The target was the acetoacetate metabolism regulatory protein AtoC, from Euryarchaeota.

Target sequence: MVKVLIAEDYLELLDFYKISLGYELLLAKDGDEALEMYIKHKPDIVLMDLKLPKKDGIEVTKEILKIDPDARIVAITAYGYLGPKALEVGAKDVIRKPFKISELNDLISKYAKKQN

Starting minibinder: NPLTPGEKRRIAERIAPLAERFVDRRVRRGEPLDPMELLFETFFAFVREMAREGVRFTPQQNAVVWDLAYDAVQAELARVAQ

The predicted pose of the binder on its target:
């Protein structure tokens, strides 16, 4: 089963992910928690909201990639100007809010680490 | 159980007036048209209507309903942008 780390501080969206996504979910509410969960659990993909409390998602993306250069990180943002910055630091792709869950599932399928 | 095409169409027909009502209300009040807030309001209003009718959705069905609510909200935002 694909293990997905989602970094998102909007609690209603986290709750919606729990009832609508069929993956093993790790849910982080800020950048520090996201980094800690990545290190501990080594998820197959990270969905990274770029506007997080404490440590912004671009900085967390950079830190994760320093620790694991093979990390698969897809950025999520309502702000178009942040997308290019996320790609520059190594995110695999960007999705804009609002989005369809079908679009999110397609990105997970495309970028998540494959099981051997 | 996956939703059939007919079930999706009937759900979309019930969601559309909710999306229209929430968008029109914000326009009348001069409030921001935040697409994520409108999507949450529309989705959960529909789910609440279904719960009152004794209908509950599986997680897979919730994902489809969310995408239908997304389409309804986008259509209403496009309508009021003209």
């Amino acid at each position: 089963m694909v293990k997905v780390l989602i970094a998102e501080d909007y609690l209603e969206l986290l709750d919606f992910y729990k009832i609508s996504l069929g993956y093993e979910l790790l849910l982080a509410k800020d950048g520090d928690e996201a980094l800690e969960m990545y290190i501990k659990h080594k998820p197959d993909i990270v969905l990274m909201d770029l506007k997080l409390p404490k440590k912004d998602g671009i900085e967390v993306t950079k830190e994760i990639l320093k620790i694991d250069p093979d990390a698969r990180i897809v950025a999520i943002t309502a702000y178009g100007y942040l997308g290019p910055k996320a790609l520059e630091v190594g995110a695999k792709d960007v999705i804009r809010k609002p989005f369809k869950i079908s679009e999110l599932n397609d990105l997970i399928s495309k970028y998540a680490k494959k099981q051997n | 159980n996956p939703l059939t095409p007919g079930e999706k169409r009937r759900i979309a027909e019930r969601i559309a007036p909710l999306a229209e009502r929430f968008v029109d209300r914000r326009v009348r009040r001069g409030e921001p048209l935040d697409p994520m807030e409108l999507l949450f309001e529309t989705f959960f209003a529909f789910v609440r209507e279904m719960a009152r009718e004794g209908v509950r959705f599986t997680p897979q069905q919730n994902a489809v309903v969310w995408d239908l609510a997304y389409d309804a909200v986008q259509a209403e935002l496009a309508r009021v942008a003209q």

Every structure here was predicted, and every binding outcome was inferred from those models rather than measured.

The first mutant, D71→G in the binder's helix 3, was a poorer predicted binder than its parent, the starting design. D71 had formed a salt bridge with K100 in a target loop, whereas glycine made no consistent contact. Losing that charge pair was the likely cost, although glycine can also loosen a helix. The parent kept D71.

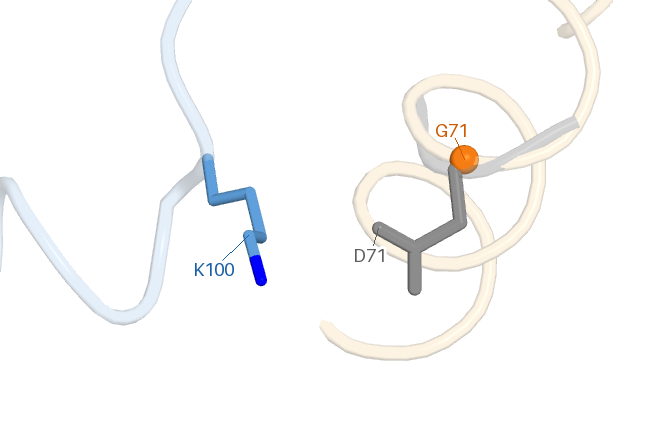
Binder mutation D71→G beside target K100, with the old side chain in gray, the new residue in orange and the target in blue. In every panel, a dashed line is a polar contact in that particular model; the text follows the consensus of the predictions, so the two can differ.

L39→V, F43→L and D67→N together were predicted to destabilize the complex severely. In the parent, L39 of helix 2 grazed target P98 and F99, and F43 rested on target F16. D67, in helix 3, lay against target K100 and hydrogen-bonded to the backbone of I101 and S102 and to the S102 side chain. The mutant could not be placed reliably on the target, so it was dropped with its contacts unknown and no single mutation to blame.

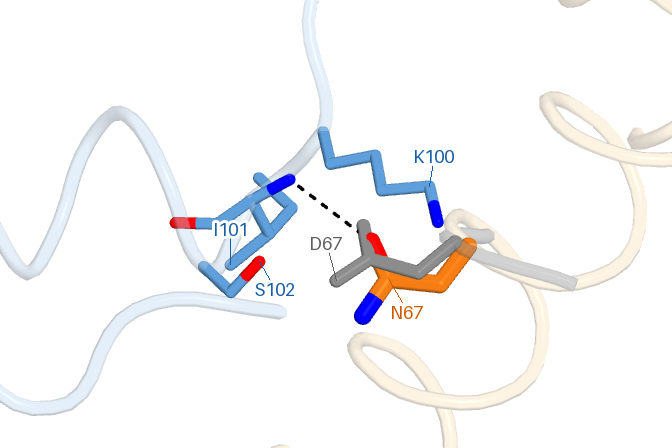
D67→N on the binder, with target K100, I101 and S102.

Y70→Q, in helix 3, gave a much poorer predicted binder. The tyrosine had lain across target loop residues P98, F99 and K100. Glutamine still reached them and added hydrogen bonds to the backbone of P98 and K100, while binder W66 picked up target L13. The new polar bonds apparently could not replace a broad aromatic face against this loop, and Y70 stayed.

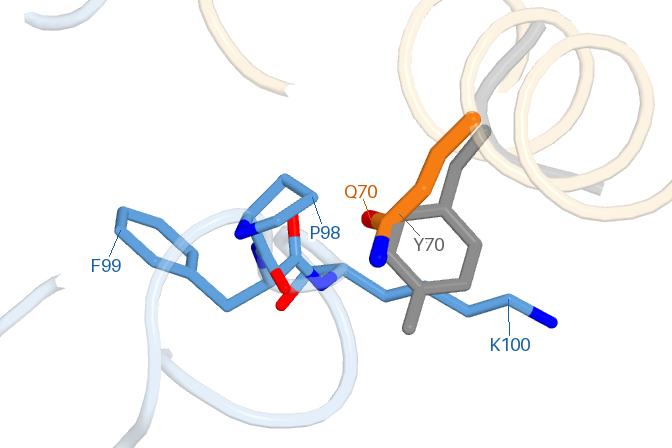
Binder Y70→Q next to target P98, F99 and K100.

With A63→I, also in helix 3, the complex was predicted to be less stable. Alanine had touched only target I101, while isoleucine reached target S20 as well. Extra contact brought no benefit, which suggested that a larger side chain hindered the binder's approach to the target helices bearing these residues. The mutation was not kept.

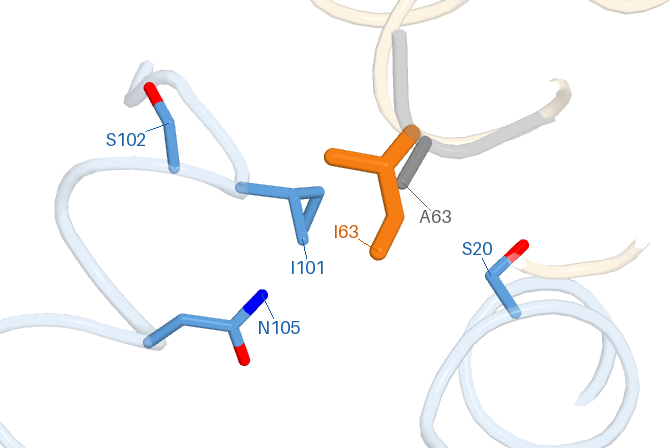
A63→I on the binder, among target S20, I101, S102 and N105.

A63→T was likewise a poorer predicted binder than the parent, which kept its alanine. Threonine, like isoleucine, added target S20 to the existing I101 contact. Because a polar and a nonpolar side chain both lost ground, their shared bulk and branching near the backbone seemed a likelier cause than polarity.

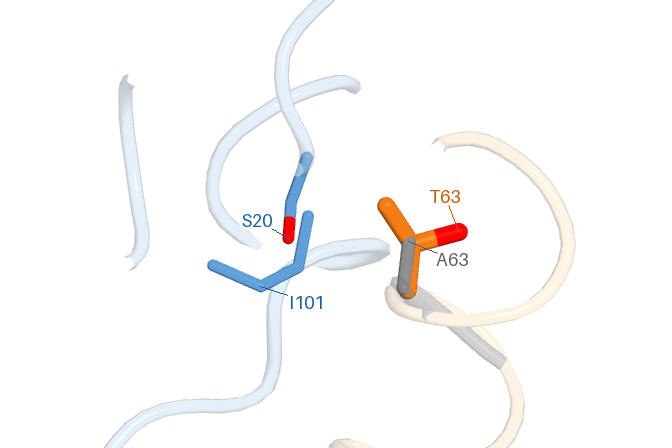
Binder A63→T with target S20 and I101.

The mutant combining L39→H, F40→Y and D71→Q was a far poorer predicted binder and was set aside. H39 met target P98 more fully than leucine had. In the same binder helix, Y40 kept the phenylalanine's contacts with target Y10 and L13 but lost E12, and Q71 gave up the salt bridge to target K100. Elsewhere, binder M36 left target L13 and P98, and binder D67 lost its bond to the target's S102 backbone. The losses spanned both binding helices and could not be assigned to one mutation.

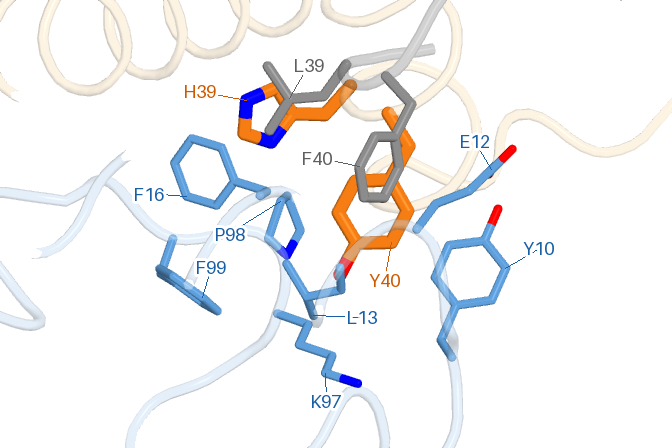
F40→Y and L39→H on the binder, facing target Y10, E12, L13, F16, K97, P98 and F99.

Y70→R was predicted to destabilize the complex. Arginine retained contact with target P98 and K100 and hydrogen-bonded to the P98 backbone, but it lost F99 and brought a positive charge close to K100. It cost less than glutamine had, perhaps because its long chain and flat tip imitated part of the ring's surface. Tyrosine remained in the parent.

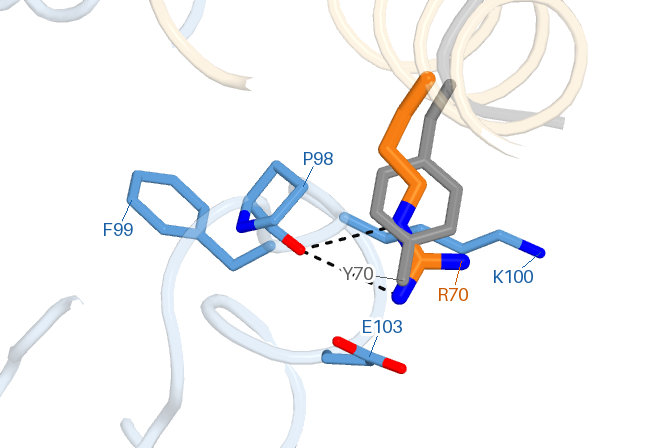
Binder Y70→R near target P98, F99, K100 and E103.

Making N62→F, A63→N and D67→E together in helix 3 produced a much poorer predicted binder. F62 touched target I19, as asparagine had. N63 kept target I101 and added hydrogen bonds to the backbone and side chain of target S20, and binder M36 gained target F99. E67 preserved the backbone bonds to target I101 and S102 but lost the bond to the S102 side chain. Crowding at binder position 63 or an overlong acid at 67 could have contributed, but the effects were not separated. None of the mutations was retained.

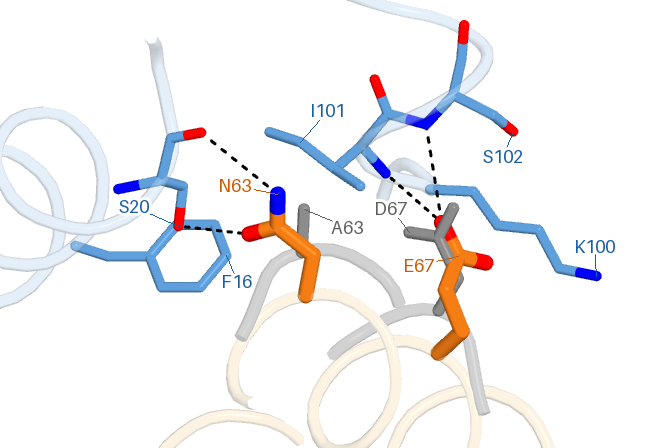
D67→E and A63→N on the binder, with target F16, S20, K100, I101 and S102.

For Y70→I, the prediction was a large destabilization of the complex. Isoleucine stayed against target F99 and K100 but no longer reached P98, while binder W66 gained target L13. A hydrophobic side chain alone seemed insufficient without the tyrosine's reach and flat shape, and the parent was unchanged.

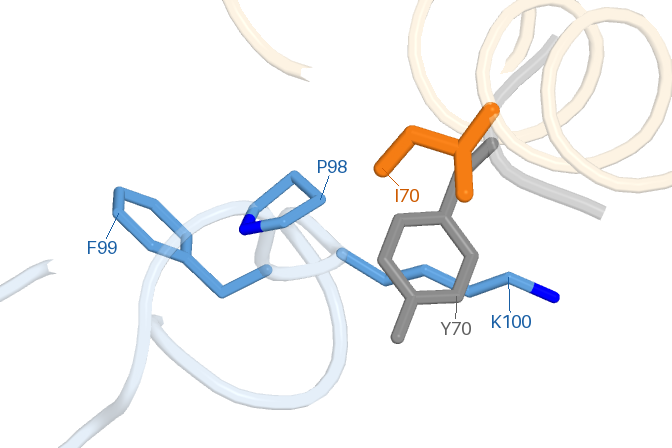
Binder Y70→I alongside target P98, F99 and K100.

P35→I, D67→I and Y70→D in combination made a far poorer predicted binder. In the parent, P35 of helix 2 and Y70 both touched target P98, while D67 bonded to target I101 and S102. The mutant had no dependable modelled placement and was discarded. Chemically, an isoleucine side chain cannot make the aspartate's hydrogen bonds, and aspartate lacks the tyrosine's ring, but each mutation's share of the loss was unknown.

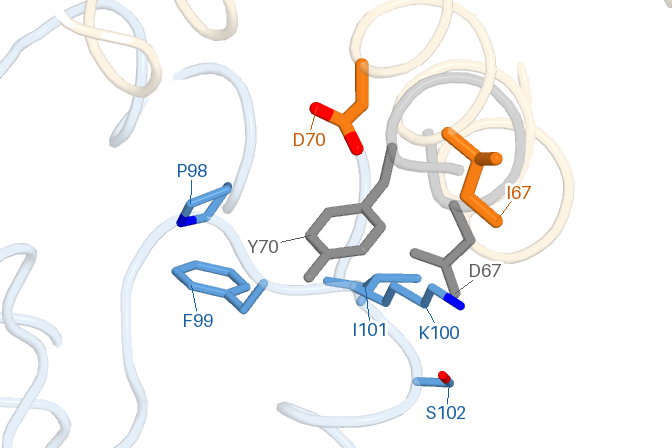
D67→I and Y70→D on the binder, with target residues P98 through S102.

M36→Y, in helix 2, was predicted to destabilize the complex. Methionine had spanned target L13, K97 and P98, and tyrosine kept K97 and P98 but traded L13 for Y10. A flexible chain may have fitted this junction of target helix and loop better than a rigid ring. Binder P59 also gained target L21, but the parent kept M36.

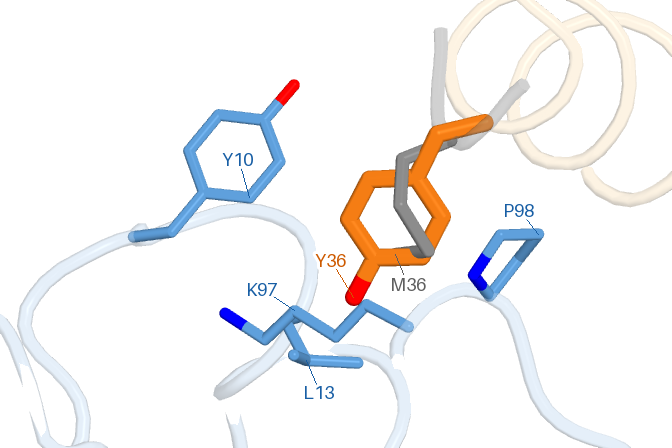
Binder M36→Y among target Y10, L13, K97 and P98.

F43→M left predicted binding about the same. Methionine took over the contact with target F16, while binder F40 also reached F16 and binder W66 gained target L13 and F99. Position 43 thus appeared to tolerate a hydrophobic side chain without a ring. With no clear gain, the parent retained F43.

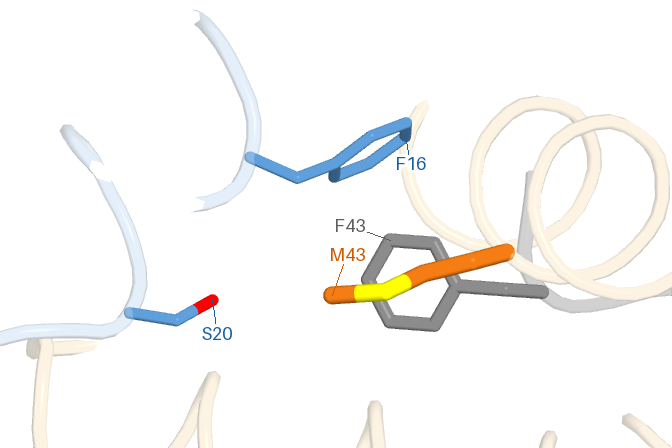
F43→M on the binder, beside target F16 and S20.

W66→A, in helix 3, gave a better predicted binder and became the new parent. Tryptophan had leaned on target F16 and I101 and hydrogen-bonded to the F99 backbone, and alanine kept only F16. However, the binder's helix 2 engaged more widely, with L39 and F40 gaining target F16 and binder F44 gaining target I19. The bulky indole had plausibly acted as a spacer, making contacts of its own while holding neighboring residues away from the target.

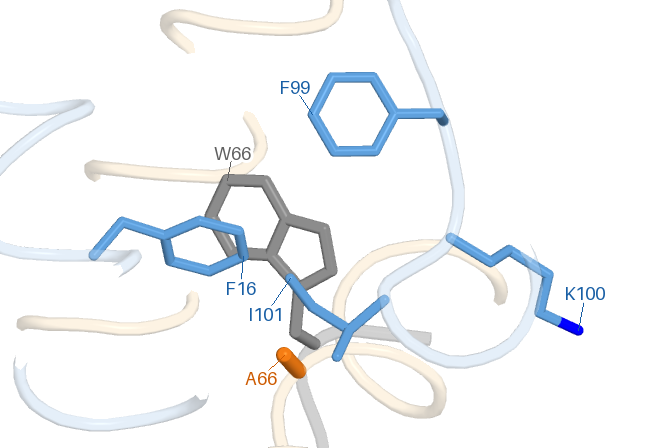
Binder W66→A with target F16, F99, K100 and I101.

On that parent, A63→G was predicted to stabilize the complex further, and it was carried forward. Alanine had rested on target I101, whereas glycine only brushed I101 and S20. Binder D67 now added close contact with target I101 to its hydrogen bonds. Removing the methyl group probably let helix 3 settle nearer the target, consistent with the earlier losses from isoleucine and threonine.

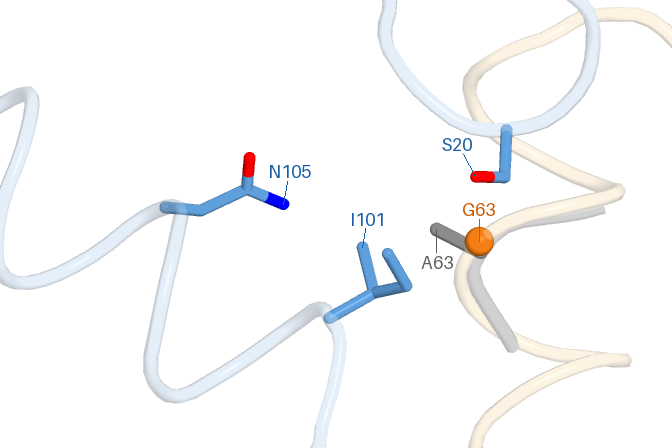
A63→G on the binder, near target S20, I101 and N105.

G63→Y was a much poorer predicted binder. Where glycine had hardly met the target, tyrosine pressed against its I101 and S102. Binder D67 shifted its packing from target I101 to S102, binder M36 lost target K97, and binder V47 lost target I19. Such distant losses suggested that the ring wedged the surfaces apart. Glycine stayed.

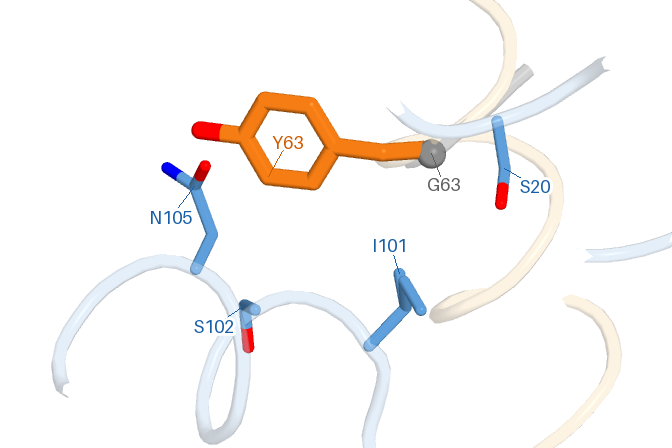
Binder G63→Y facing target S20, I101, S102 and N105.

F40→L, V47→Y and P59→R together were predicted to stabilize the complex, and this mutant became the parent. L40 preserved the phenylalanine's contacts with target Y10, E12, L13 and F16, and Y47 met target I19 as valine had. In helix 3, P59 had only skimmed target I19 through G22, whereas arginine lay along I19, L21 and G22 and hydrogen-bonded to the L21 backbone. Binder N62 lost its packing against target I19. The arginine's reach was a plausible benefit, but no mutant isolated it.

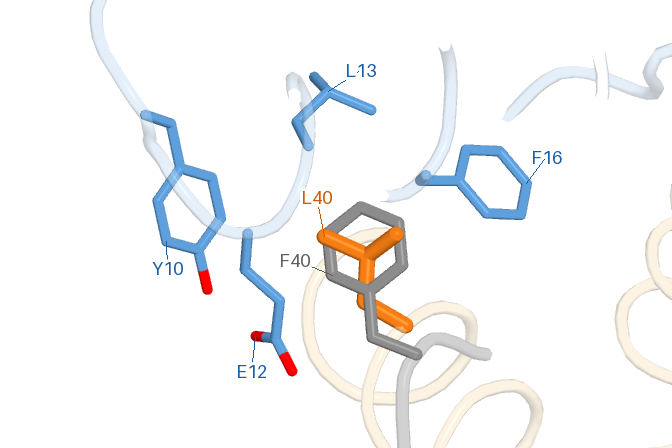
F40→L on the binder, with target Y10, E12, L13 and F16.

D67→N, this time alone, yielded a poorer predicted binder. Asparagine kept the contact with target K100 and the bond to the I101 backbone, but lost its packing against I101 and all hydrogen bonding to S102. Binder R59 also slipped from target G22. Target I101 and S102 begin a helix, where exposed backbone NH groups favor a negatively charged acceptor, so a neutral amide was probably an inferior cap. D67 was retained.

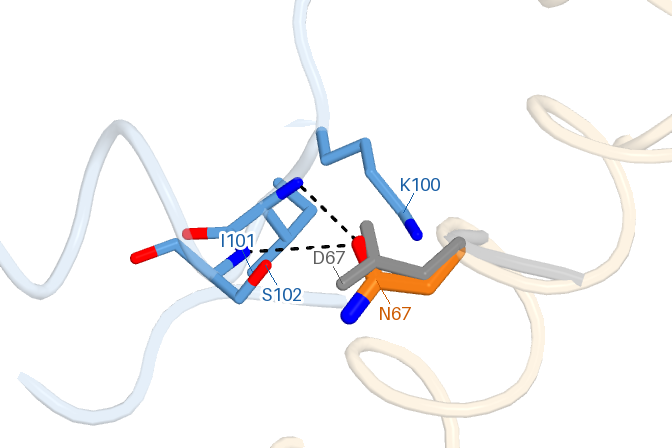
Binder D67→N beside target K100, I101 and S102.

Y47→M, in helix 2, made no clear difference to the predicted stability of the complex. Methionine did not hold the tyrosine's contact with target I19, and binder R59 lost target G22. Neither contact therefore seemed essential, and the parent kept Y47.

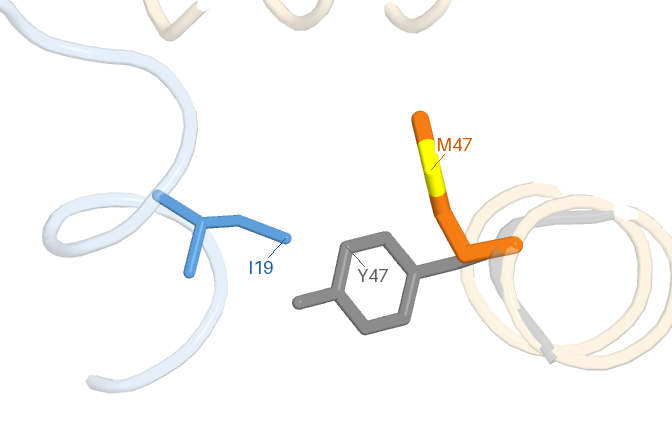
Y47→M on the binder, with target I19.

The best design overall carried F40→L, V47→Y, P59→R, A63→G and W66→A. It was a far better predicted binder than the starting design, and its interface was modelled with confidence.

Final sequence: NPLTPGEKRRIAERIAPLAERFVDRRVRRGEPLDPMELLLETFFAFYREMAREGVRFTRQQNGVVADLAYDAVQAELARVAQ

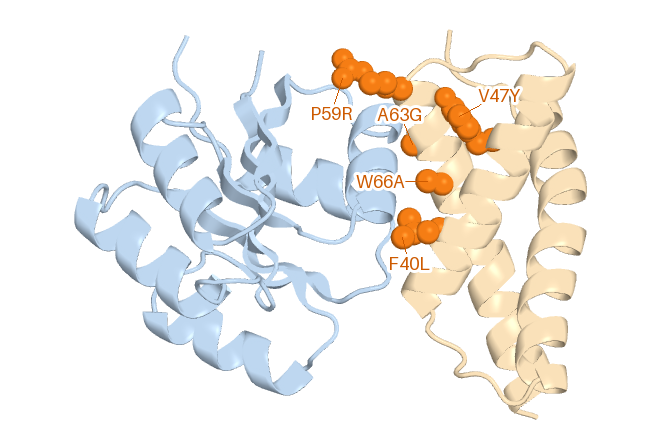
The whole final complex, with the target in pale blue, the binder in pale orange and side chains that differ from the start as orange spheres.

Against the target's K97 to S102 stretch, the predictions favored specific side chains from binder helix 3. These were aspartate at 67 to bond with the start of the target helix, tyrosine at 70 to cover target P98, F99 and K100, and an acid at 71 to pair with target K100. Binder P35 and M36 met the same loop from helix 2, with flexible methionine preferred to tyrosine at 36.

Against the target surface around L13, F16 and I19, the favored design presented hydrophobic side chains at binder positions 40, 43 and 44. Methionine was tolerated at 43 and at 47. Arginine at binder position 59 reached the target's L21 backbone, though it was favored only as part of a combination.

The predictions also favored very small residues at binder positions 63 and 66, glycine and alanine respectively, apparently so that the surrounding interface could close up. They argued against bulk at those positions, against replacing the ring at 70, and against removing the charge at 67 or 71, and extra contacts made by a substitute did not by themselves signal a better predicted binder.